The target is a metal-sensitive transcriptional regulator from Trueperella pyogenes.

Target sequence: MTTARNYLQPPRTMDLATKLATRVESKPMTNEELRAEQRKALNRLKRARGQLNAVIDNFENGGQCVDVIHQLAAVTSALNKAGYTIVAAAMKNCVLSENPTTSPEELEKAFSSLA

Starting antibody Fv, with heavy chain (HC) and light chain (LC) each numbered sequentially: VH: QVQLQESGPGLVAPSQSLSITCTVSGFSSIFDSDNWVRQPPGKGLEWLGMISSYGNTNYNSALKSRLSISKDNSKSQVFLKMNSLHTDDTARYYCARWDGDEKPYWGQGTTVTVSS VL: DIVLTQSPASLSASVGETVTITCRASGNIIDFLAWYQQKQGKSPQLLVYYGDILADGVPSRFSGSGSGTQYSLKINSLQPDDFGSYYCQHIHKPRTFGGGTKLEIK

This is the structural model for those sequences.
Amino acid sequence: MTTARNYLQPPRTMDLATKLATRVESKPMTNEELRAEQRKALNRLKRARGQLNAVIDNFENGGQCVDVIHQLAAVTSALNKAGYTIVAAAMKNCVLSENPTTSPEELEKAFSSLA
Amino acid sequence: QVQLQESGPGLVAPSQSLSITCTVSGFSSIFDSDNWVRQPPGKGLEWLGMISSYGNTNYNSALKSRLSISKDNSKSQVFLKMNSLHTDDTARYYCARWDGDEKPYWGQGTTVTVSS
Amino acid sequence: DIVLTQSPASLSASVGETVTITCRASGNIIDFLAWYQQKQGKSPQLLVYYGDILADGVPSRFSGSGSGTQYSLKINSLQPDDFGSYYCQHIHKPRTFGGGTKLEIK
């Protein structure tokens, strides 16, 4: 198996939030910056959807189980990367927004469900 | 850097078979597909078929009865065979790799003329 | 098989104009669509994939849009280098191309 277990132990939400606050604490996140982070996550999801479609096609056409599982593992990794991008954007908004709608604790709980 | 190079016969007589080899170098992933595309002079692009990293093939249904795509992973080569050539098969033939993000890497193409 | 109907087949425009090229799929292709530019004598070059993702190095005056069965490529503020042929492609099986659009200088 790959090093996927390194990505199954998400960083602590407060440590990530602290790092983001340290680097950008002097300025609030603009709407354009937030939209750019959301667009990045959306693009990762679209690419993962395409890869999953390829897995389904291989499975439907009688692909060897080992190969199908190998492809599925790669898709799982791509979905986790998309999830980390979503959480990173939400954490920046939580820490840097004047009116956060989600607490760091709620985000940490949601992030743990990706693992 | 993914690089592709086609090698083909140039001139072929009608009713004969076409064989083109594509040599592929560079990085690969399990989602890569190696594709054949042709373009007749002054006309549009026509997808011929593909072979996946695991050897699964898919063909343009209009040409399927005449096409065969295979590969030799040990030589990093992909092969196109087309039987029963017609003069309408005169075209520039490309091999191309689509990666897991559906980004293409194109060869330079090789011209095949089908003529008596 | 999915059929892509690309329009217009040819288009004349001046430098500085904005043009839109359309691609209609015979069935829902759920953003599995790419746009290519091809200069005479050269291999096609990716502009947009998955409907609206701009490829690396492509100027922002190019943009893709659409969903389902209807997709468009928009080129703002045409430059001399933008004249050539444009193709849409279904980026799943089969990898069907549209018929192409020749964009010519007016």

Every structure and binding outcome below is a computer prediction, not a measurement.

## Variant 1

Problem: HC F31 rests against target Q51, Q71, A74 and V75, LC D31 forms a salt bridge with target R49, and LC I53 lies against target N43 and K46. What follows from combining HC F31I, LC D31G and LC I53E?

Solution: Binding is predicted to weaken greatly, and the starting design remains the parent sequence. The variant cannot be placed reliably on the target. Losing an aromatic ring, a charge pair or a hydrophobic contact could each contribute.

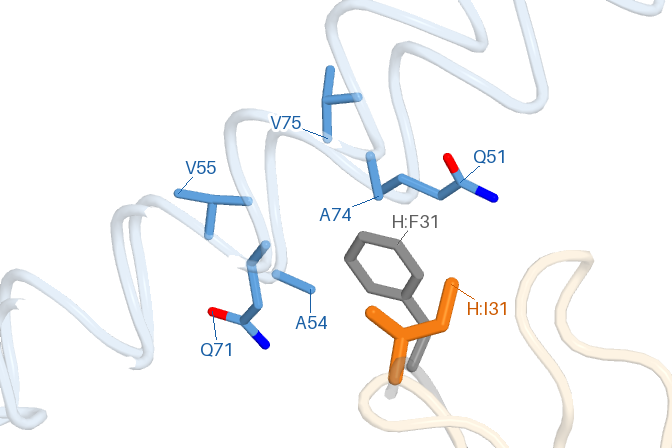
HC F31I, overlaid on the parent's pose near target Q51, Q71, A74 and V75, with the old side chain gray, the new one orange and target residues blue. The close-ups each come from a single predicted structure, whose polar contacts are dashed; a bond that most other predictions lack is treated as absent in the text.

## Variant 2

Problem: HC D99, in CDR-H3, has no stable contact with the target. Does HC D99N matter?

Solution: It is predicted to improve binding greatly and is carried forward. HC N99 makes no stable contact either. HC N56 gains contact with target N61, while HC D101 loses its salt bridge to target R47 and LC F32 leaves target G50. These shifts do not explain the gain; removing the charge may help the loop settle.

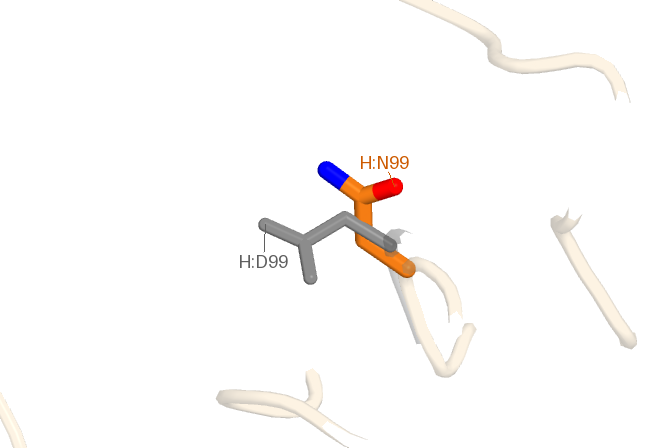
HC D99N, with no target residue close enough to draw.

## Variant 3

Problem: HC N56 hydrogen-bonds to target N58 and touches target N61, while HC T57 and G100 make no steady contact. How do HC N56V, T57I and G100P fare together?

Solution: The calculation favors them, and all three enter the parent sequence. HC V56 lies against target D57, N58 and N61, and HC I57 stays out of contact. HC P100 meets target G50 and Q51, and HC D101 gains a hydrogen bond to target Q51. Proline may stiffen the loop while covering the space that a target glycine leaves open, though no replacement can be credited alone.

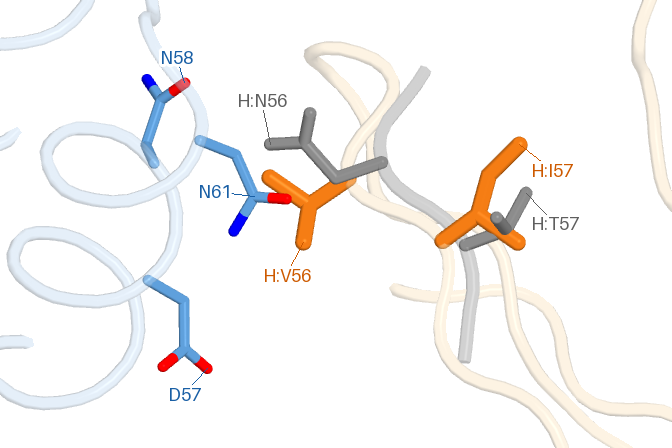
HC N56V and T57I beside target D57, N58 and N61.

## Variant 4

Problem: HC V56 and P100 make the contacts just described, and HC S53 has no regular partner. What do HC S53Y, V56S and P100D do?

Solution: The modelled interface deteriorates severely, leaving no dependable pose, so the parent sequence stays. Two nonpolar contact residues become polar, and tyrosine may crowd a site that held only serine.

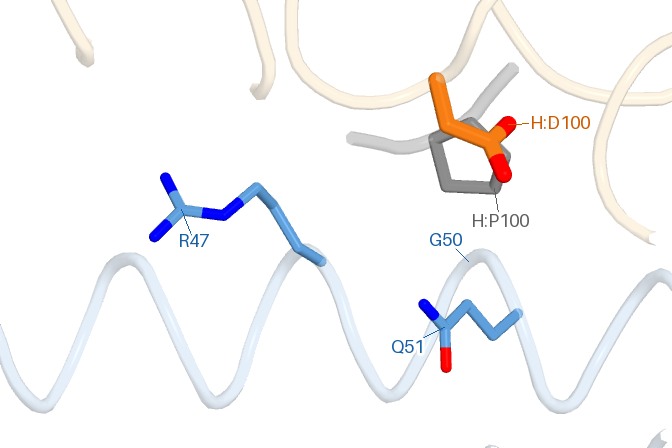
HC P100D, overlaid on the parent's pose near target R47, G50 and Q51.

## Variant 5

Problem: HC F31 now covers target A54 as well as its original patch. LC D31 only grazes target K46 and R49, and the framework residue LC Y49 leans on target R47. What is the effect of HC F31R, LC D31E and LC Y49I?

Solution: This variant is expected to be a much weaker binder and is dropped. Its position on the target is uncertain. Arginine plausibly suits the alanine and valine patch poorly, but the LC replacements may share the blame.

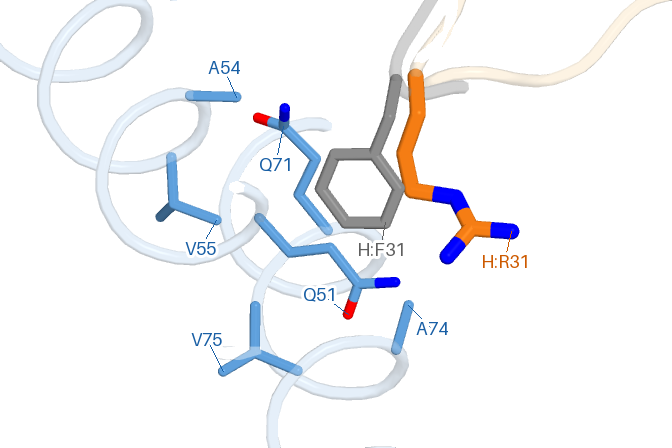
HC F31R with target Q51, A54, V55, Q71, A74 and V75.

## Variant 6

Problem: LC Y49 leans on target R47. What happens with LC Y49H alone?

Solution: The calculation disfavors it, and tyrosine stays. Histidine makes no stable target contact, probably because its shorter side chain cannot reach the arginine as well. Gains elsewhere, including a salt bridge from LC D31 to target R49, do not compensate.

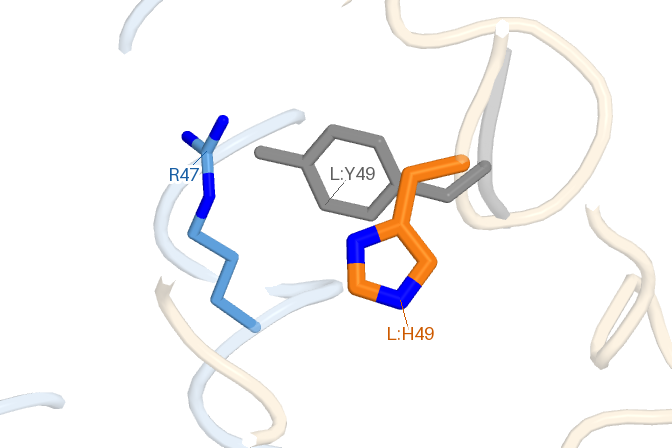
LC Y49H beside target R47.

## Variant 7

Problem: HC I30 touches target H70 and Q71, with a backbone hydrogen bond to the latter. HC Y54 lies against target N58, D67 and Q71 and hydrogen-bonds to target H70. LC I53 meets target N43 and K46. How does the design respond to HC I30L, HC Y54D and LC I53L?

Solution: The set is predicted to impair binding severely and is discarded. No trustworthy pose emerges. Trading a broad ring for a negative charge near target D67 is the likeliest cause, although the leucines are not tested separately.

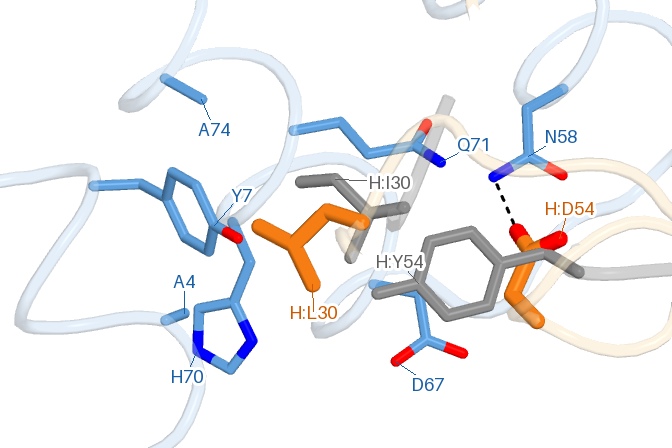
HC Y54D and I30L with target residues including N58, D67, H70 and Q71.

## Variant 8

Problem: LC D52 forms salt bridges with target R39 and K46. LC D52E keeps the charge and adds a methylene group. What is the outcome?

Solution: Predicted binding weakens, so aspartate is retained. Glutamate pairs with target K46 but not R39, and LC Y50 loses its backbone hydrogen bond to target K46. The shorter side chain apparently positions its charge better between the basic residues.

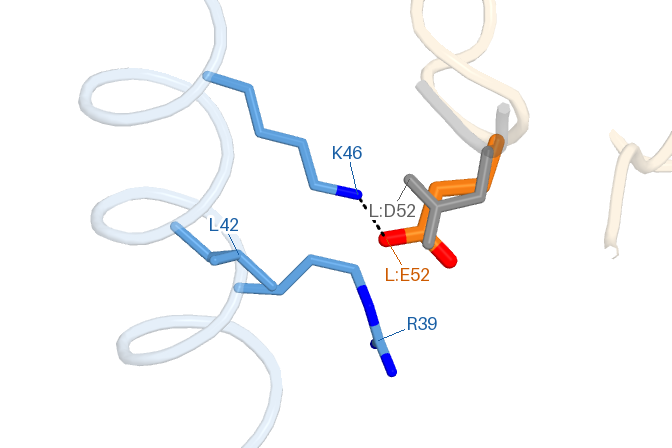
LC D52E with target R39, L42 and K46.

## Variant 9

Problem: LC D31 makes only glancing contact with target K46 and R49. What does LC D31S do?

Solution: The modelled interface deteriorates, and the parent sequence is kept. Serine just brushes target R49, although LC I30 gains a backbone hydrogen bond to that residue. A negative charge near lysine and arginine may help even without a persistent salt bridge.

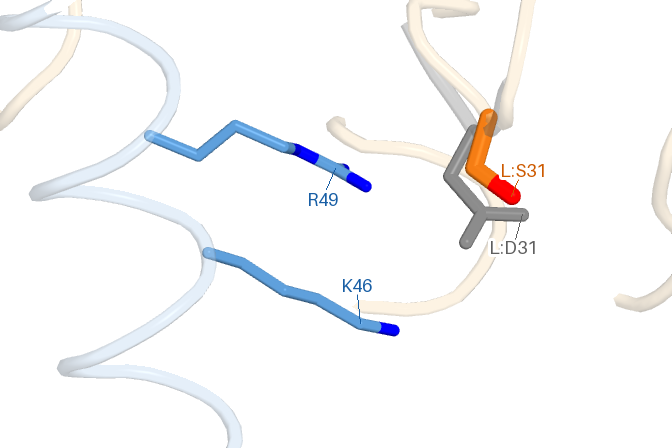
LC D31S near target K46 and R49.

## Variant 10

Problem: HC D101 hydrogen-bonds to target Q51. How does removing its side chain with HC D101G affect the design?

Solution: Predicted binding is about the same, and the replacement is not adopted. Glycine only skims target R47, and LC Y50 loses its hydrogen bond to target K46, while LC F32 and K93 gain contact with target G50 and D57, respectively. The aspartate seems dispensable, perhaps because other contacts compensate.

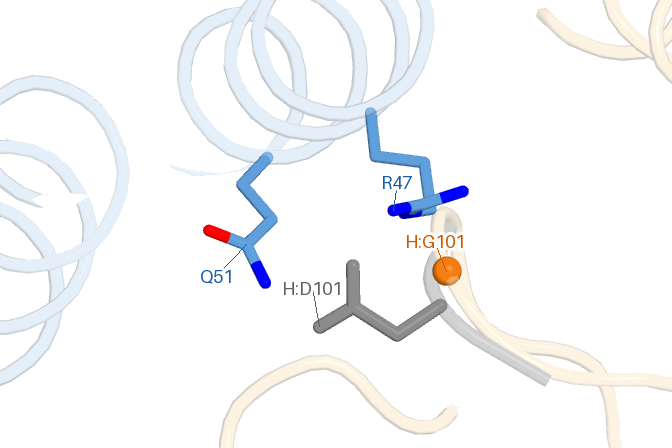
HC D101G near target R47 and Q51.

## Variant 11

Problem: HC S53, K103 and P104 all lack stable target contacts. What comes of HC S53A, K103G and P104M?

Solution: Together they are predicted to strengthen binding, and this variant becomes the parent sequence. The new residues make no stable contacts either. LC Y49 switches from leaning on target R47 to hydrogen-bonding with it, and LC Y50 gains contact with target G50. The benefit is probably indirect, through loop shape or less positive charge facing a basic surface, and cannot be assigned to one replacement.

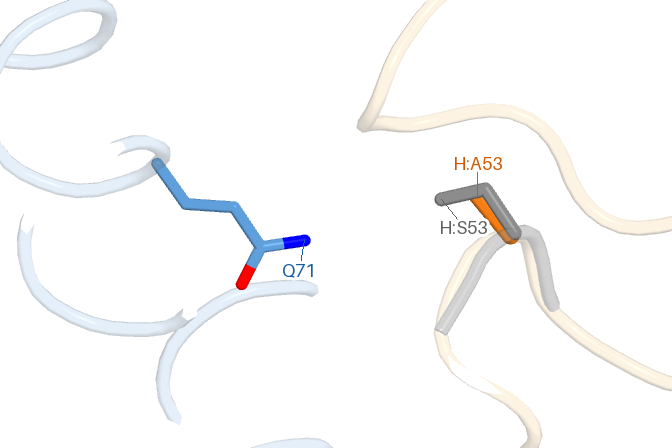
HC S53A near target Q71.

## Variant 12

Problem: HC I30 contacts target H70 and Q71, HC F31 covers the patch around target A74, and LC F32 rests on target R49 and N53. What is predicted for HC I30D, HC F31Y and LC F32Y?

Solution: The variant is expected to be a weaker binder and is set aside. HC Y31 keeps the patch and hydrogen-bonds to the target Q71 backbone, and LC Y32 hydrogen-bonds to target R49 and N53. However, HC D30 retains only its backbone bond to target Q71, and HC Y54 loses its bond to target H70. The added hydrogen bonds may not repay the lost nonpolar contact and the cost of burying polar groups.

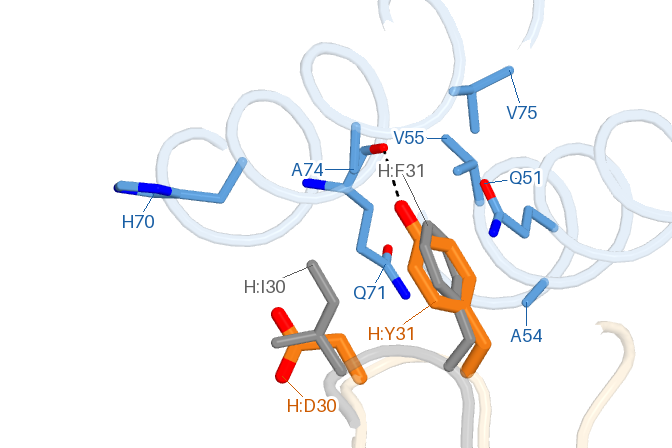
HC F31Y and I30D with target residues including A54, H70, Q71, A74 and V75.

## Variant 13

Problem: LC F32 rests on target R49 and N53. Does LC F32E change the prediction?

Solution: The calculation shows little difference, and phenylalanine stays. Glutamate hydrogen-bonds to target N53, and LC D31 gains a salt bridge to target K46. Polar interactions apparently can substitute for the ring here.

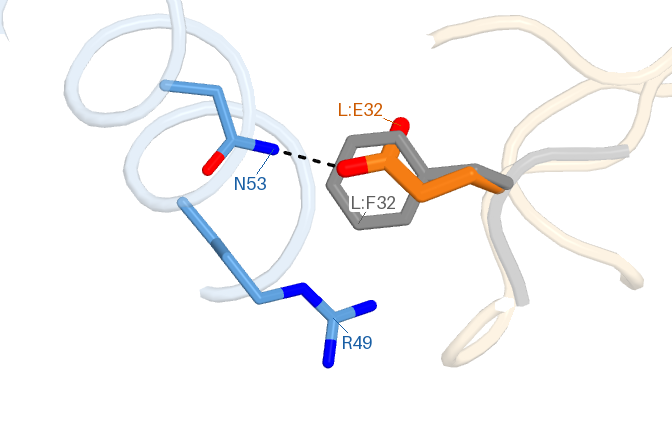
LC F32E beside target R49 and N53.

## Variant 14

Problem: HC F31 covers its usual patch, HC V56 touches target N61, and HC D101 hydrogen-bonds to target Q51 and, through its backbone, to target R47. How do HC F31N, V56L and D101T compare?

Solution: They are disfavored by the calculation and not kept. HC L56 still touches target N61, and HC T101 lies against target R47 and Q51. HC N31 touches target A54 and hydrogen-bonds to target Q71 but misses A74 and V75, while neighboring HC I30 also loses contacts. Since HC D101 tolerates glycine in an earlier parent, the missing ring is the likelier cause.

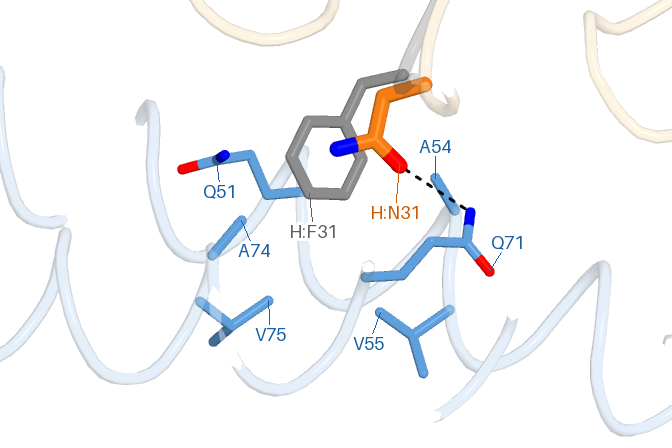
HC F31N with target Q51, A54, V55, Q71, A74 and V75.

## Variant 15

Problem: HC F31 spans target Q51, A54, Q71, A74 and V75, LC F32 meets target R49 and N53, and LC D52 bridges target R39 and K46. What results from HC F31V, LC F32Y and LC D52G?

Solution: Predicted binding falls sharply, and the parent sequence stands. LC Y32 keeps its partners and adds a hydrogen bond to target N53, but HC V31 reaches only target Q51 and A54, and LC G52 loses its salt bridges. Weakening both chains' holds at once probably explains the size of the drop.

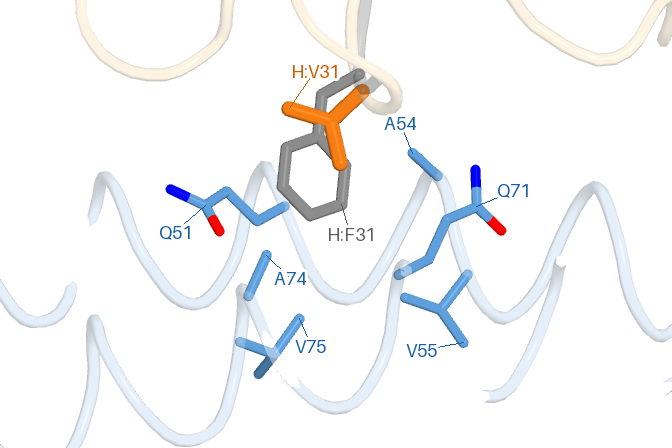
HC F31V with target Q51, A54, V55, Q71, A74 and V75.

## Variant 16

Problem: LC I30 grazes target R49, and LC Y50 lies against target K46 and G50, with a backbone hydrogen bond to the lysine. HC F31 occupies its patch. What do HC F31A, LC I30M and LC Y50W bring?

Solution: The calculation strongly disfavors the set, which is left behind. LC M30 still only grazes target R49, and LC W50 keeps its neighbors without the hydrogen bond. HC A31 makes no stable contact, and nearby HC I30 and Y54 lose hydrogen bonds. The vacated patch is a likely contributor.

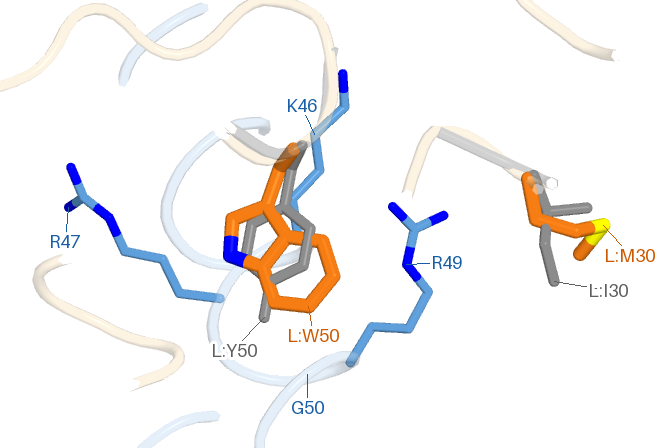
LC Y50W and I30M near target K46, R47, R49 and G50, with the parent overlaid on the new pose.

## Variant 17

Problem: HC I30 contacts target H70 and Q71, LC Y49 hydrogen-bonds to target R47, and LC K93 forms a salt bridge with target D57. What happens with HC I30N, LC Y49D and LC K93H?

Solution: A far weaker binder is expected, so none is adopted. LC D49 forms a salt bridge with target R47, but HC N30 and LC H93 lose steady contact. The pose shifts, moving HC F31 from target Q51, A54 and Q71 toward A73 and S77. The lost contacts may have helped keep the antibody aligned.

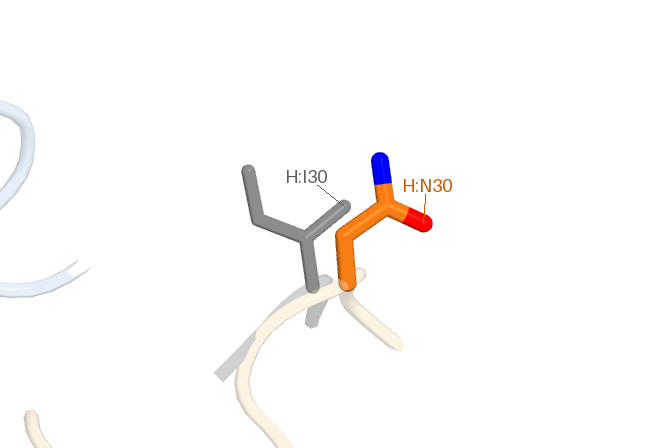
HC I30N, with the parent overlaid on the new pose and no target residue close enough to draw.

## Variant 18

Problem: LC F32 rests on target R49 and N53. What does the larger ring of LC F32W do?

Solution: Predicted binding is essentially unchanged, and the parent sequence is retained. Tryptophan also reaches target G50, but LC Y50 loses that contact, and other gains and losses appear to cancel. This position seems permissive.

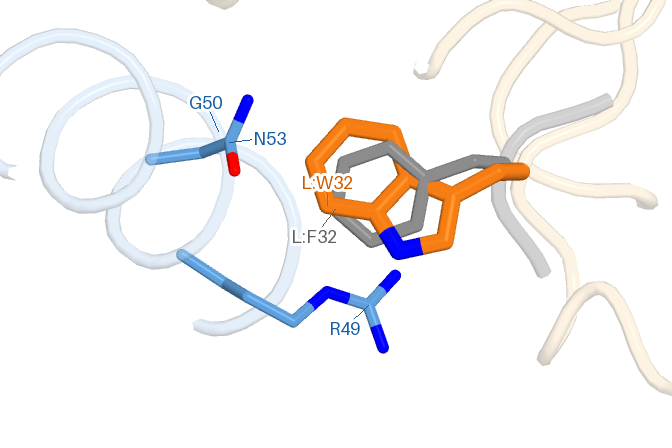
LC F32W with target R49, G50 and N53.

## What the predictions favor

Variant 11 is the best design overall and is predicted to bind far better than the start. It carries HC S53A, N56V, T57I, D99N, G100P, K103G and P104M, with the LC unchanged.

Final sequence: VH: QVQLQESGPGLVAPSQSLSITCTVSGFSSIFDSDNWVRQPPGKGLEWLGMISAYGVINYNSALKSRLSISKDNSKSQVFLKMNSLHTDDTARYYCARWNPDEGMYWGQGTTVTVSS VL: DIVLTQSPASLSASVGETVTITCRASGNIIDFLAWYQQKQGKSPQLLVYYGDILADGVPSRFSGSGSGTQYSLKINSLQPDDFGSYYCQHIHKPRTFGGGTKLEIK

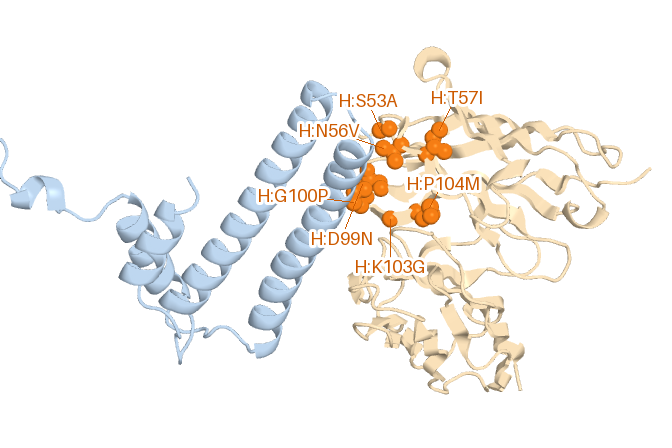
The final complex, with the target pale blue, the binder pale orange and side chains that differ from the start as orange spheres.

On the target's helical surface around A54, H70, Q71, A74 and V75, the predictions favor hydrophobic and aromatic side chains: HC I30, F31 and Y54. Every variant altering them fares worse, though always with other replacements present. HC P100 against target G50 and Q51, and HC V56 against target N61, belong to a favored combination.

The basic stretch of the target favors well-placed acids: LC D52 for target R39 and K46, and LC D31 near target R49. Tyrosine at LC 49 reaches target R47, LC Y50 and I53 cover target K46, and LC K93 complements target D57. LC 32 and HC 101 tolerate quite different side chains. Away from direct contact, neutral asparagine at HC 99 is strongly favored over aspartate.

The calculations argue against shrinking or charging HC F31, lengthening LC D52, neutralizing LC D31, shortening LC Y49, and giving up nonpolar contact merely to add hydrogen bonds.